# Designing a nanobody against AseR

The target was the HTH-type transcriptional repressor AseR, from Bacillales.

Target sequence: MFSYSNAEQILKAMGEETRLKIISYLTRDSFCVCELVELLQMSQPSISQHLKRLREVDIVLEERRGKWSFYSLNKKHEFYTLILHLVSMLPAKEENIQSLVVEGKRVLCE

Starting nanobody, numbered sequentially along the chain: QVQLVESGGGSVQAGGSLRLSCAASGYIDSIDEMAWFRQAPGKGDERVAVIYIKVDVANYADSVKGRFTISQDNAKNTVYLQMNSLKPEDTALYYCASRDDSSFRDGYQNWGQGTQVTVSS

Predicted starting complex, target first:
Amino acid sequence: MFSYSNAEQILKAMGEETRLKIISYLTRDSFCVCELVELLQMSQPSISQHLKRLREVDIVLEERRGKWSFYSLNKKHEFYTLILHLVSMLPAKEENIQSLVVEGKRVLCE
Amino acid sequence: QVQLVESGGGSVQAGGSLRLSCAASGYIDSIDEMAWFRQAPGKGDERVAVIYIKVDVANYADSVKGRFTISQDNAKNTVYLQMNSLKPEDTALYYCASRDDSSFRDGYQNWGQGTQVTVSS
């Protein structure tokens, strides 16, 4: 059941600059924490705390594959379409992702 | 299996327009998104536009925002890239790609062979 209280909680979780950047990267693909550390240039504990906040409202999903945990955008979330529209209004992140691949910092899973 | 076939490339003067098409066939029901990439000589691939098929939302590289428009025709299983105000630096091989809802972290599973766009000054 979608309510004003649920919408408030979701918007509050999204309404932070770092979490908006994380969401923007996750529209492109799934990432592990160490990749997000490289993309955002922030400490691993900080990234993990932001991911936890986004998982609490189901915007982000966690999937463990071998020794790595991967985070992805929840495409079934009630706000999914809104998230895609919002990201389209923000600067593109594609060049930063390409730099990660070129520098060999894209984690190989399993 | 999905097959992607591009068309609509060609030569055009700076300031001109072209419309590219990408027709999808095969097992297309699982496609979540389709994108246009371009590759200029001596440069890496750049995703210039993406459309999230099921929700009909588009996004663009900063270099083409306001000039390029991606759209879809679901009845024809075709995605279009309208390219306006073309510049010589838009010269590249343009190709489309699709991503399935079951994909995991290696980007796009299906790729077209591409169509050449040449913009002369």

All structures and binding outcomes here were predicted by computer, and none was measured in an experiment.

## CDR2, CDR3 and the target loop around Asp29

Round 1 combined Tyr52→Phe in CDR2 with Arg99→Ser in CDR3. Predicted binding was far worse than for the starting design, which remained the template, the best design so far. Tyr52 had rested against the target's Leu84, while Arg99 had formed a salt bridge with its Asp29 and a hydrogen bond to its Arg28 backbone. The variant could not be placed reliably. Serine lacks arginine's charge and reach, a plausible cause, although the loss of the tyrosine hydroxyl was not tested separately.

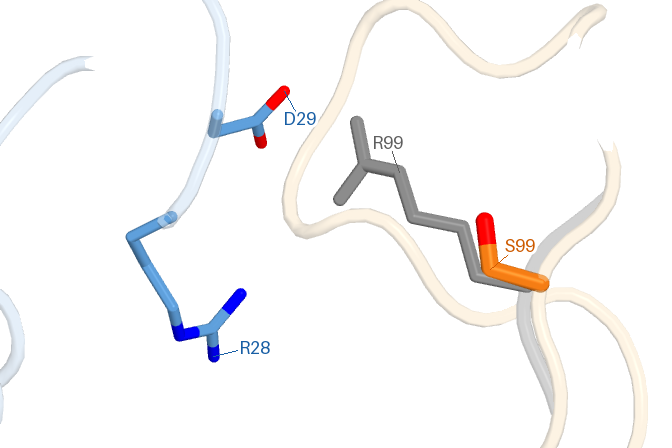
Arg99→Ser overlaid on the template's pose near target Arg28 and Asp29, with the old side chain gray, the new one orange and target residues blue. Throughout, dashed lines are the polar contacts of just the one model drawn; some don't hold up in repeat predictions, and the text doesn't count them.

In round 2, with Tyr52→Trp and the CDR3 replacement Asp106→Gly, the binder was predicted to outbind the template. The larger ring kept the contact with target Leu84 and also reached Thr27. Asp106 had only grazed the target's Asp29, whereas glycine made a backbone hydrogen bond to it, perhaps helped by the removal of a repelling charge. The binder's Phe104 also gained a backbone hydrogen bond to target Ser30. Both replacements entered the template, with the credit undivided.

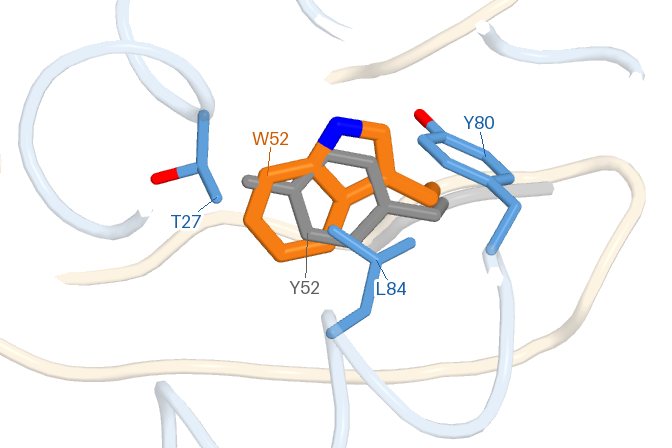
Tyr52→Trp beside target Thr27, Tyr80 and Leu84.

Round 3 tried Asp32→Lys in CDR1 with Arg105→Gly and Tyr108→Arg in CDR3, and modelled binding dropped steeply. No trustworthy complex emerged. In the template, Asp32 paired with the target's Lys75, and Arg105 paired with its Glu35, lay against Phe70 and hydrogen-bonded to the Ser30 backbone. The replacements removed the means to form both salt bridges. They also put positive charges near target Lys75 and Arg28, which Tyr108 had brushed.

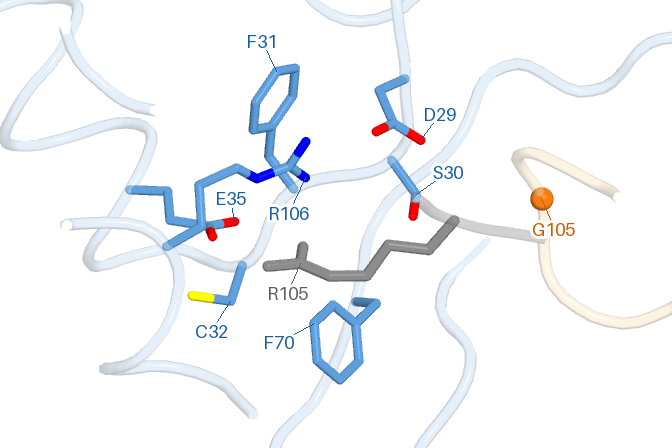
Arg105→Gly overlaid on the template's pose near target Ser30, Glu35 and Phe70.

Round 4 brought Val55→Thr in CDR2, Gly106→Tyr and Tyr108→Arg, a heavy loser in predicted binding. The binding geometry was left uncertain. Val55 had only skimmed the target's Thr81 and Leu84, so suspicion fell more on CDR3. A tyrosine ring may have crowded the spot where Gly106 bonded to target Asp29, and Arg108 may have been repelled by target Arg28.

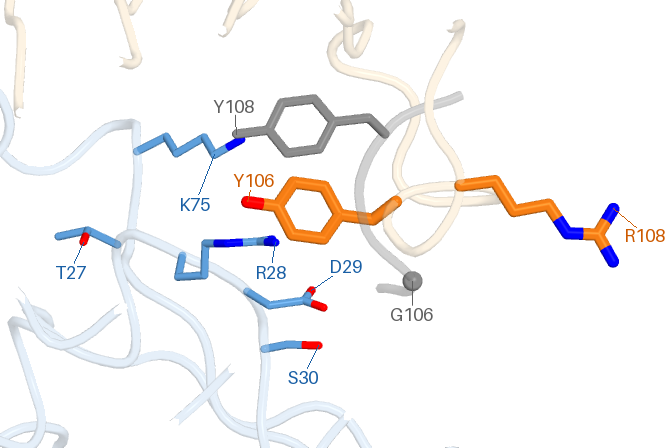
Gly106→Tyr and Tyr108→Arg overlaid on the template's pose near target Arg28, Asp29 and Ser30.

## CDR3 and the target's strands

Once Phe104→Trp, Arg105→Lys and Tyr108→Val were introduced in round 5, the binder was predicted to bind more loosely. Its pose shifted. Phe104 had nestled among the target's Ser30, Glu63, Arg65 and Phe70, but tryptophan lay against Leu61 instead. Lys105 merely grazed target Glu63, Val108 found no stable partner, and Gly106 lost its bond to target Asp29. Keeping a ring and a positive charge was not enough here, possibly because the exact shapes mattered.

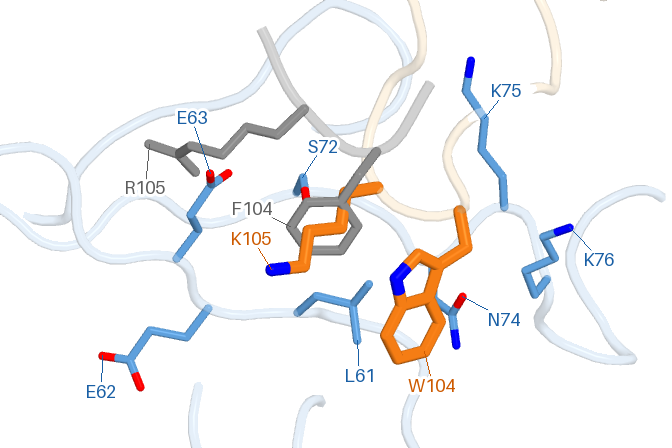
Arg105→Lys and Phe104→Trp near target Leu61 and Glu63, with the old binder overlaid on the new pose.

Round 6 set Asp32→Arg, Phe104→Val and Gly106→Ser against the template, and the computed result was much worse. With no dependable pose, the reasons could only be inferred. Arginine brought a like charge toward the target's Lys75, valine was probably too short to span its Glu63, Arg65 and Phe70, and serine added a side chain close to its Asp29.

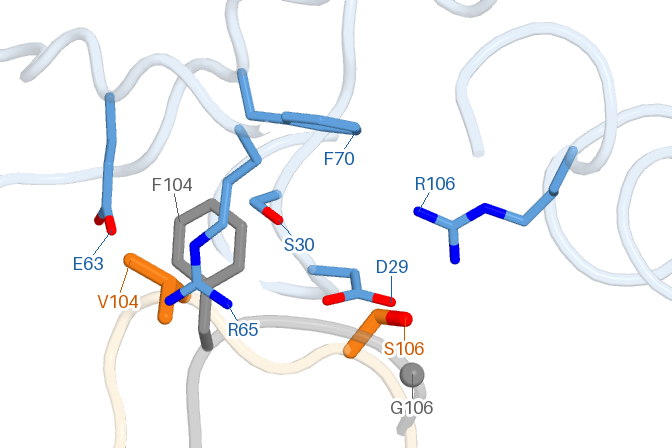
Phe104→Val and Gly106→Ser overlaid on the template's pose near target Asp29, Ser30, Arg65 and Phe70.

Carrying Asp32→Met, Phe104→Ser and Tyr108→Ser, the round 7 binder was expected to underperform the template badly. It had no credible placement either. Methionine avoided a charge clash with target Lys75 but could not form the salt bridge, and the two serines stripped aromatic surface from CDR3. Charge reversal was therefore not required for such a loss.

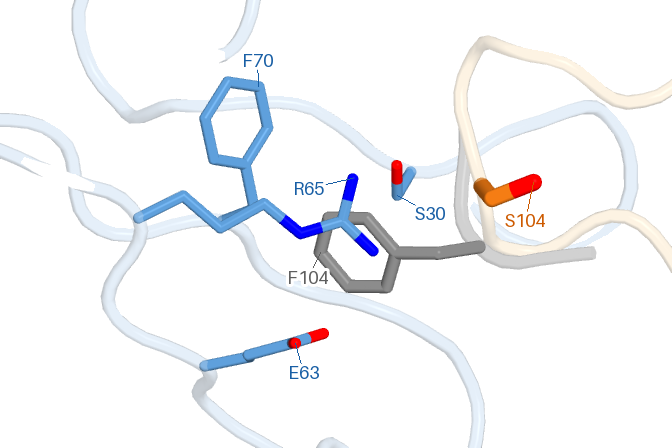
Phe104→Ser beside target Ser30, Glu63, Arg65 and Phe70.

## CDR2 on the helix, CDR3 on the loop

Round 8 tried Val57→Ile and Asn59→Leu in CDR2, and modelled binding held steady. Isoleucine kept valine's contacts with the target's Leu84 and His85 and added Thr81. Leucine kept asparagine's contact with target Ser88 and added Val87. This helix accommodated larger nonpolar side chains, but the extra contacts brought no clear gain, and the template was unchanged.

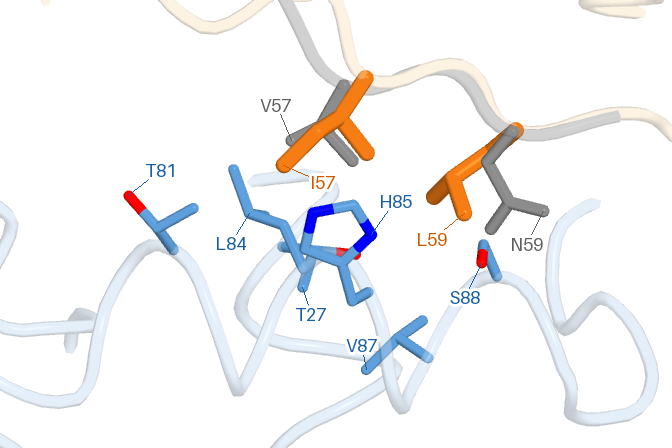
Val57→Ile and Asn59→Leu along target Thr81, Leu84, His85, Val87 and Ser88.

Round 9 paired Arg99→Leu with Gly107→Arg in CDR3 and counted as a loser for predicted binding. Leucine gave up the salt bridge to target Asp29 and the hydrogen bond to the Arg28 backbone. The new arginine made no lasting contact, although Gly107 had lightly touched that same aspartate. The binder's Phe104 also lost its hold on target Glu63 and its bond to Ser30. Moving the charge along the loop apparently could not reproduce its geometry.

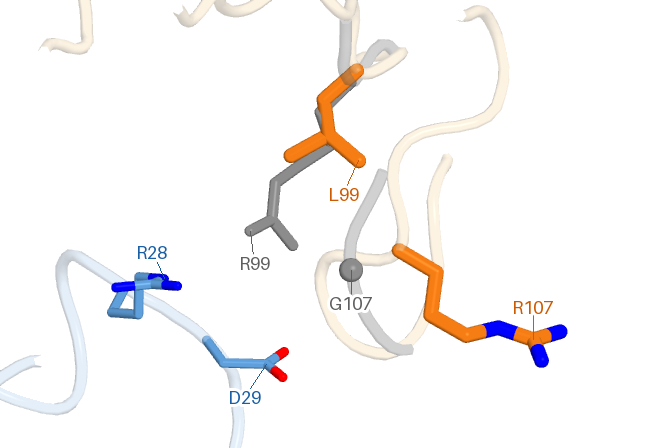
Arg99→Leu and Gly107→Arg near target Arg28 and Asp29.

When round 10 introduced Trp52→Ser, Val57→Gln and Tyr108→Glu, predicted binding became far looser. No convincing pose remained. Trp52 and Val57 had both covered the target's Leu84, and polar replacements probably left it poorly buried. Glutamate might have been expected to suit target Arg28, but any such benefit did not rescue the combination.

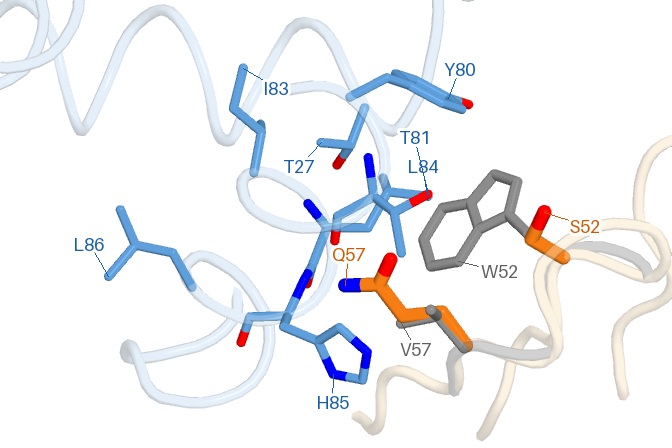
Trp52→Ser and Val57→Gln overlaid on the template's pose near target Thr27, Leu84 and His85.

## Position 104 and position 52

Round 11 compared Asn59→Ser plus Phe104→Ile with the template, and the prediction was worse. Serine still touched target Ser88, but isoleucine lost the phenylalanine's whole site and only brushed target Asp29. The binder's Arg99 lost its salt bridge, and Trp52 its contact with target Thr27. The contacts pointed mainly to position 104, where a branched side chain seemed a poor substitute for a flat ring.

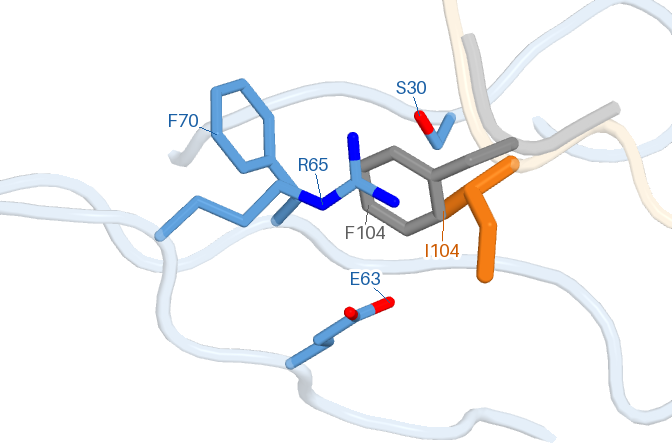
Phe104→Ile beside target Ser30, Glu63, Arg65 and Phe70.

With Trp52→Lys, Gly106→Val and Tyr108→Phe, the round 12 binder was predicted to fall far short of the template. Its position on the target was unresolved. Lysine put a charge where the ring had covered target Thr27 and Leu84, and valine may have hindered the backbone's approach to target Asp29. Either could have masked the effect of the mild change at 108.

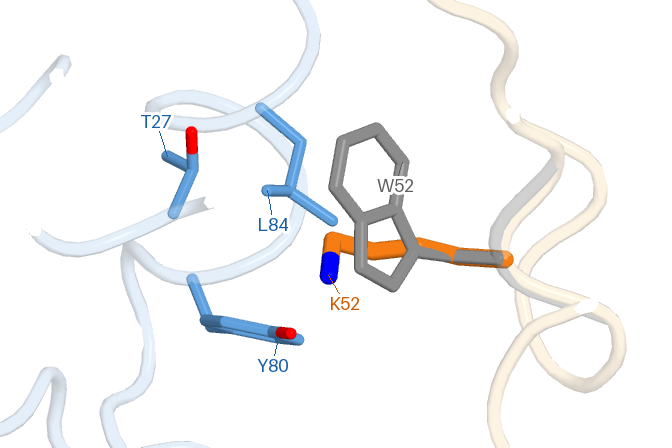
Trp52→Lys overlaid on the template's pose near target Thr27, Tyr80 and Leu84.

Round 13 tried Trp52→Tyr, Phe104→Asp and Tyr108→Leu, and computed binding fell sharply. Again no reliable complex formed. Tyrosine at 52 had supported a pose in the starting design, making it an unlikely sole cause. Aspartate at 104 was more suspect, since it removed the ring and put a negative charge near target Glu63. Position 108 had never changed alone, so its own role stayed unknown.

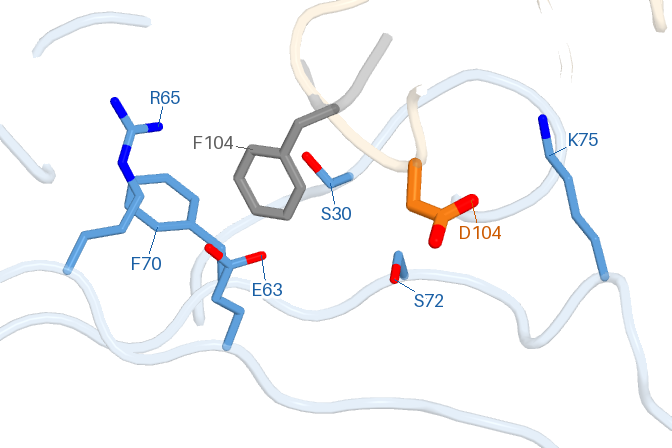
Phe104→Asp beside target Ser30, Glu63, Arg65 and Phe70.

## The helix from Tyr80 to Ser88

Round 14 combined Val55→Leu, Val57→Ile and the CDR3 replacement Ser103→Ala, a winner in predicted binding. Where Val55 had skimmed the helix, the longer leucine settled against target Tyr80. Ile57 again added target Thr81, and position 103 made no consistent contact before or after. The binder's Gly107 gained a backbone hydrogen bond to target Asp29, while Trp52 slipped off Thr27. Because Ile57 had been part of a neutral pair, Leu55 was a plausible contributor, though not an isolated one. All three joined the template.

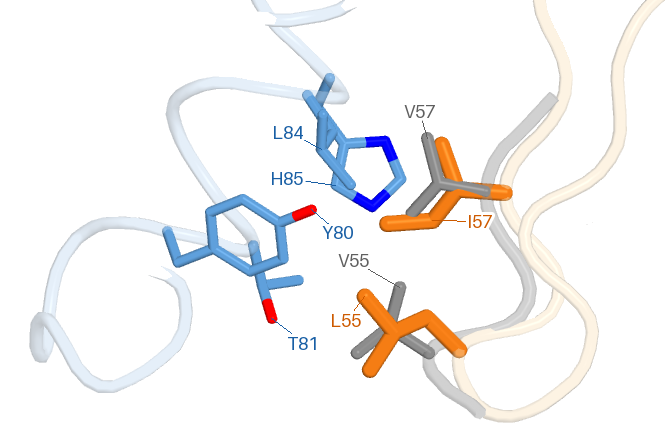
Val57→Ile and Val55→Leu against target Tyr80, Thr81, Leu84 and His85.

Once round 15 added Glu33→Gln in CDR1 with Lys54→Glu and Asn59→Ile in CDR2, the binder was predicted to bind more tightly. Isoleucine extended the contact at 59 from target Ser88 to Val87, Gln33 newly grazed target Thr27, and position 54 still had no regular partner. Trp52 regained target Thr27 and hydrogen-bonded to Tyr80. The binder's Asp101 gained a backbone hydrogen bond to target Lys75, while Arg99 lost its bond to Arg28. Leu59 had reached the same helix residues in a neutral round, so that packing alone did not explain the gain. All three were carried forward.

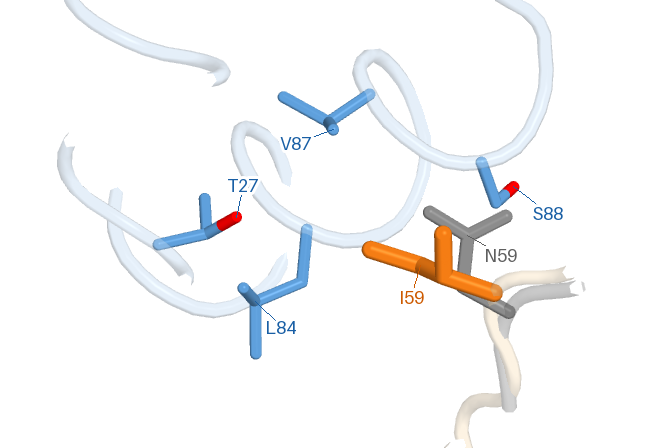
Asn59→Ile beside target Leu84, Val87 and Ser88.

## CDR3's polar contacts and CDR2's packing

Round 16 measured Ile57→Leu and Asp101→Leu against this template only in the model, where the pair fared far worse. No pose was convincing. Valine and isoleucine, both branched near the backbone, had fitted against target Leu84 and His85, and leucine may have fitted less well. Asp101 bonded to target Lys75 through backbone, so any harm there may have come from loop shape or lost charge.

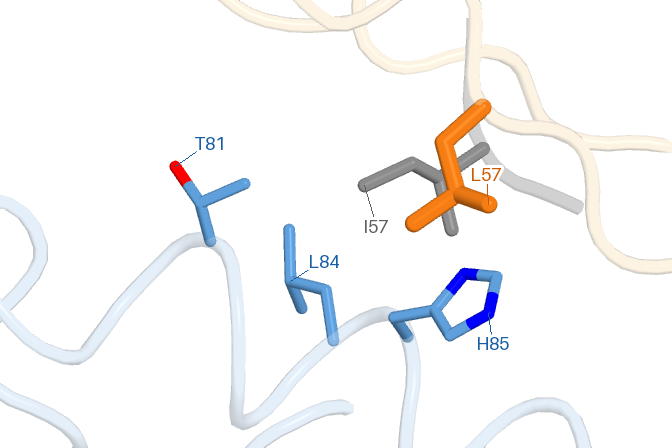
Ile57→Leu near target Thr81, Leu84 and His85.

With Arg99→Val, Asp101→Asn and Arg105→Lys, all in CDR3, the round 17 binder was expected to trail the template by a wide margin. It could not be positioned with confidence. Valine could not pair with target Asp29, and asparagine removed a negative charge near target Lys75. Lysine kept the charge at 105 but lacked the flat guanidinium group that probably helped arginine engage target Glu35, Phe70 and Ser30 together.

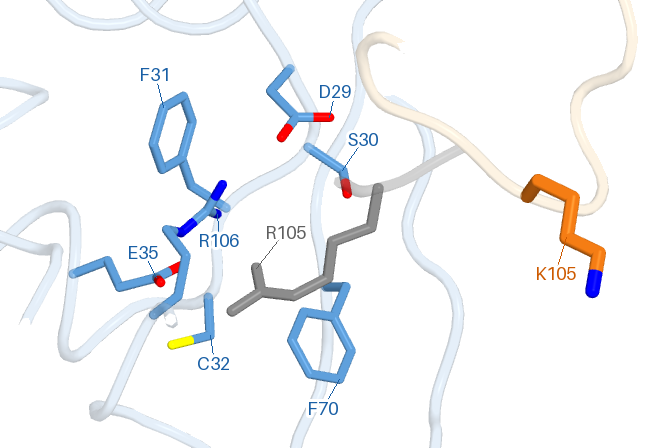
Arg105→Lys overlaid on the template's pose near target Ser30, Glu35 and Phe70.

Round 18 tried Leu55→Asn and Gly107→Leu, and modelled binding declined steeply. Asparagine traded packing on target Tyr80 for a hydrogen bond to Thr81. Leu107 lost glycine's backbone bond to target Asp29, and Phe104 stopped packing against target Ser30 and Glu63. As in round 9, a large side chain at 107 coincided with a loosened Phe104, suggesting that the loop needed glycine's small size or flexibility.

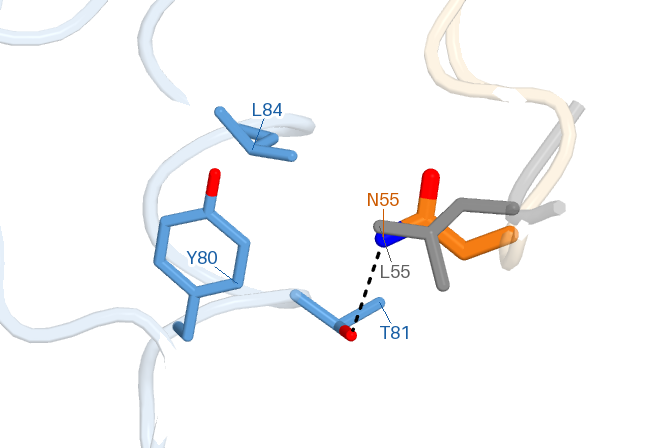
Leu55→Asn beside target Tyr80, Thr81 and Leu84.

Round 19 brought Leu55→Asp, Asp101→Thr and Phe104→Ile, a clear and large loser in predicted binding. The complex was too uncertain to read. Aspartate put a charge where leucine had met target Tyr80, threonine removed one near target Lys75, and isoleucine had already failed to occupy the site by target Phe70 in round 11.

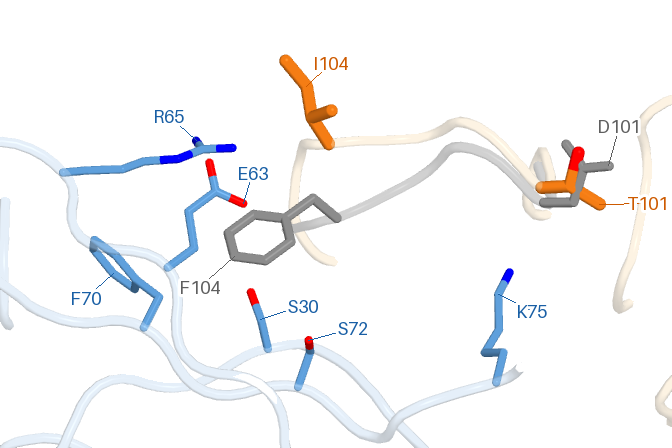
Phe104→Ile and Asp101→Thr overlaid on the template's pose near target Ser30, Arg65, Phe70 and Lys75.

## What AseR wants from a binder

The best design was the round 15 template, with a confidently modelled interface and far better predicted binding than the start. It carried Glu33→Gln, Tyr52→Trp, Lys54→Glu, Val55→Leu, Val57→Ile, Asn59→Ile, Ser103→Ala and Asp106→Gly.

Its sequence was: QVQLVESGGGSVQAGGSLRLSCAASGYIDSIDQMAWFRQAPGKGDERVAVIWIELDIAIYADSVKGRFTISQDNAKNTVYLQMNSLKPEDTALYYCASRDDSAFRGGYQNWGQGTQVTVSS

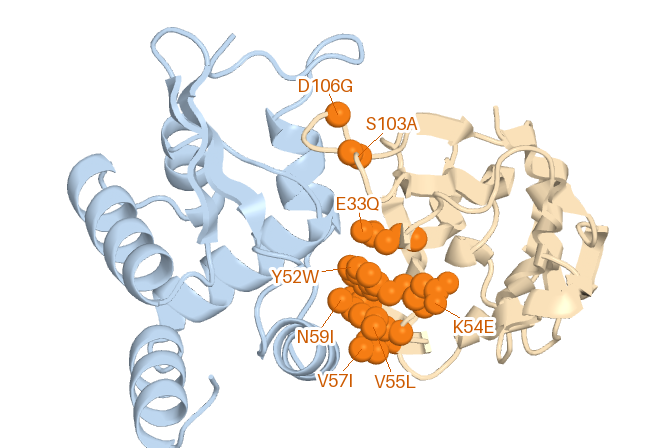
The whole final complex, with the target pale blue, the binder pale orange and the side chains that differ from the start as orange spheres.

Along the target's helix, the predictions favored nonpolar CDR2 side chains: Trp52 against Thr27, Tyr80 and Leu84, Leu55 against Tyr80, Ile57 against Leu84 and His85, and Ile59 against Val87 and Ser88. The binder's framework residues Arg47, Asp62 and Lys65, never varied, held the target's adjoining stretch from Leu90 to Glu94.

At the target's loop and strands, they favored Phe104 among Ser30, Glu63, Arg65 and Phe70, with glycines at 106 and 107 bonding through their backbones to Asp29. They also favored keeping three salt bridges: binder Asp32 to target Lys75, binder Arg99 to target Asp29, and binder Arg105 to target Glu35.

The predictions argued against breaking those pairs, replacing Phe104 or Asp101, adding bulk at 106 or 107, and making 52, 55 or 57 more polar. Keeping Tyr108 was also the safer choice. Since replacements always came in groups, these preferences were inferred from recurring patterns and were not established one residue at a time.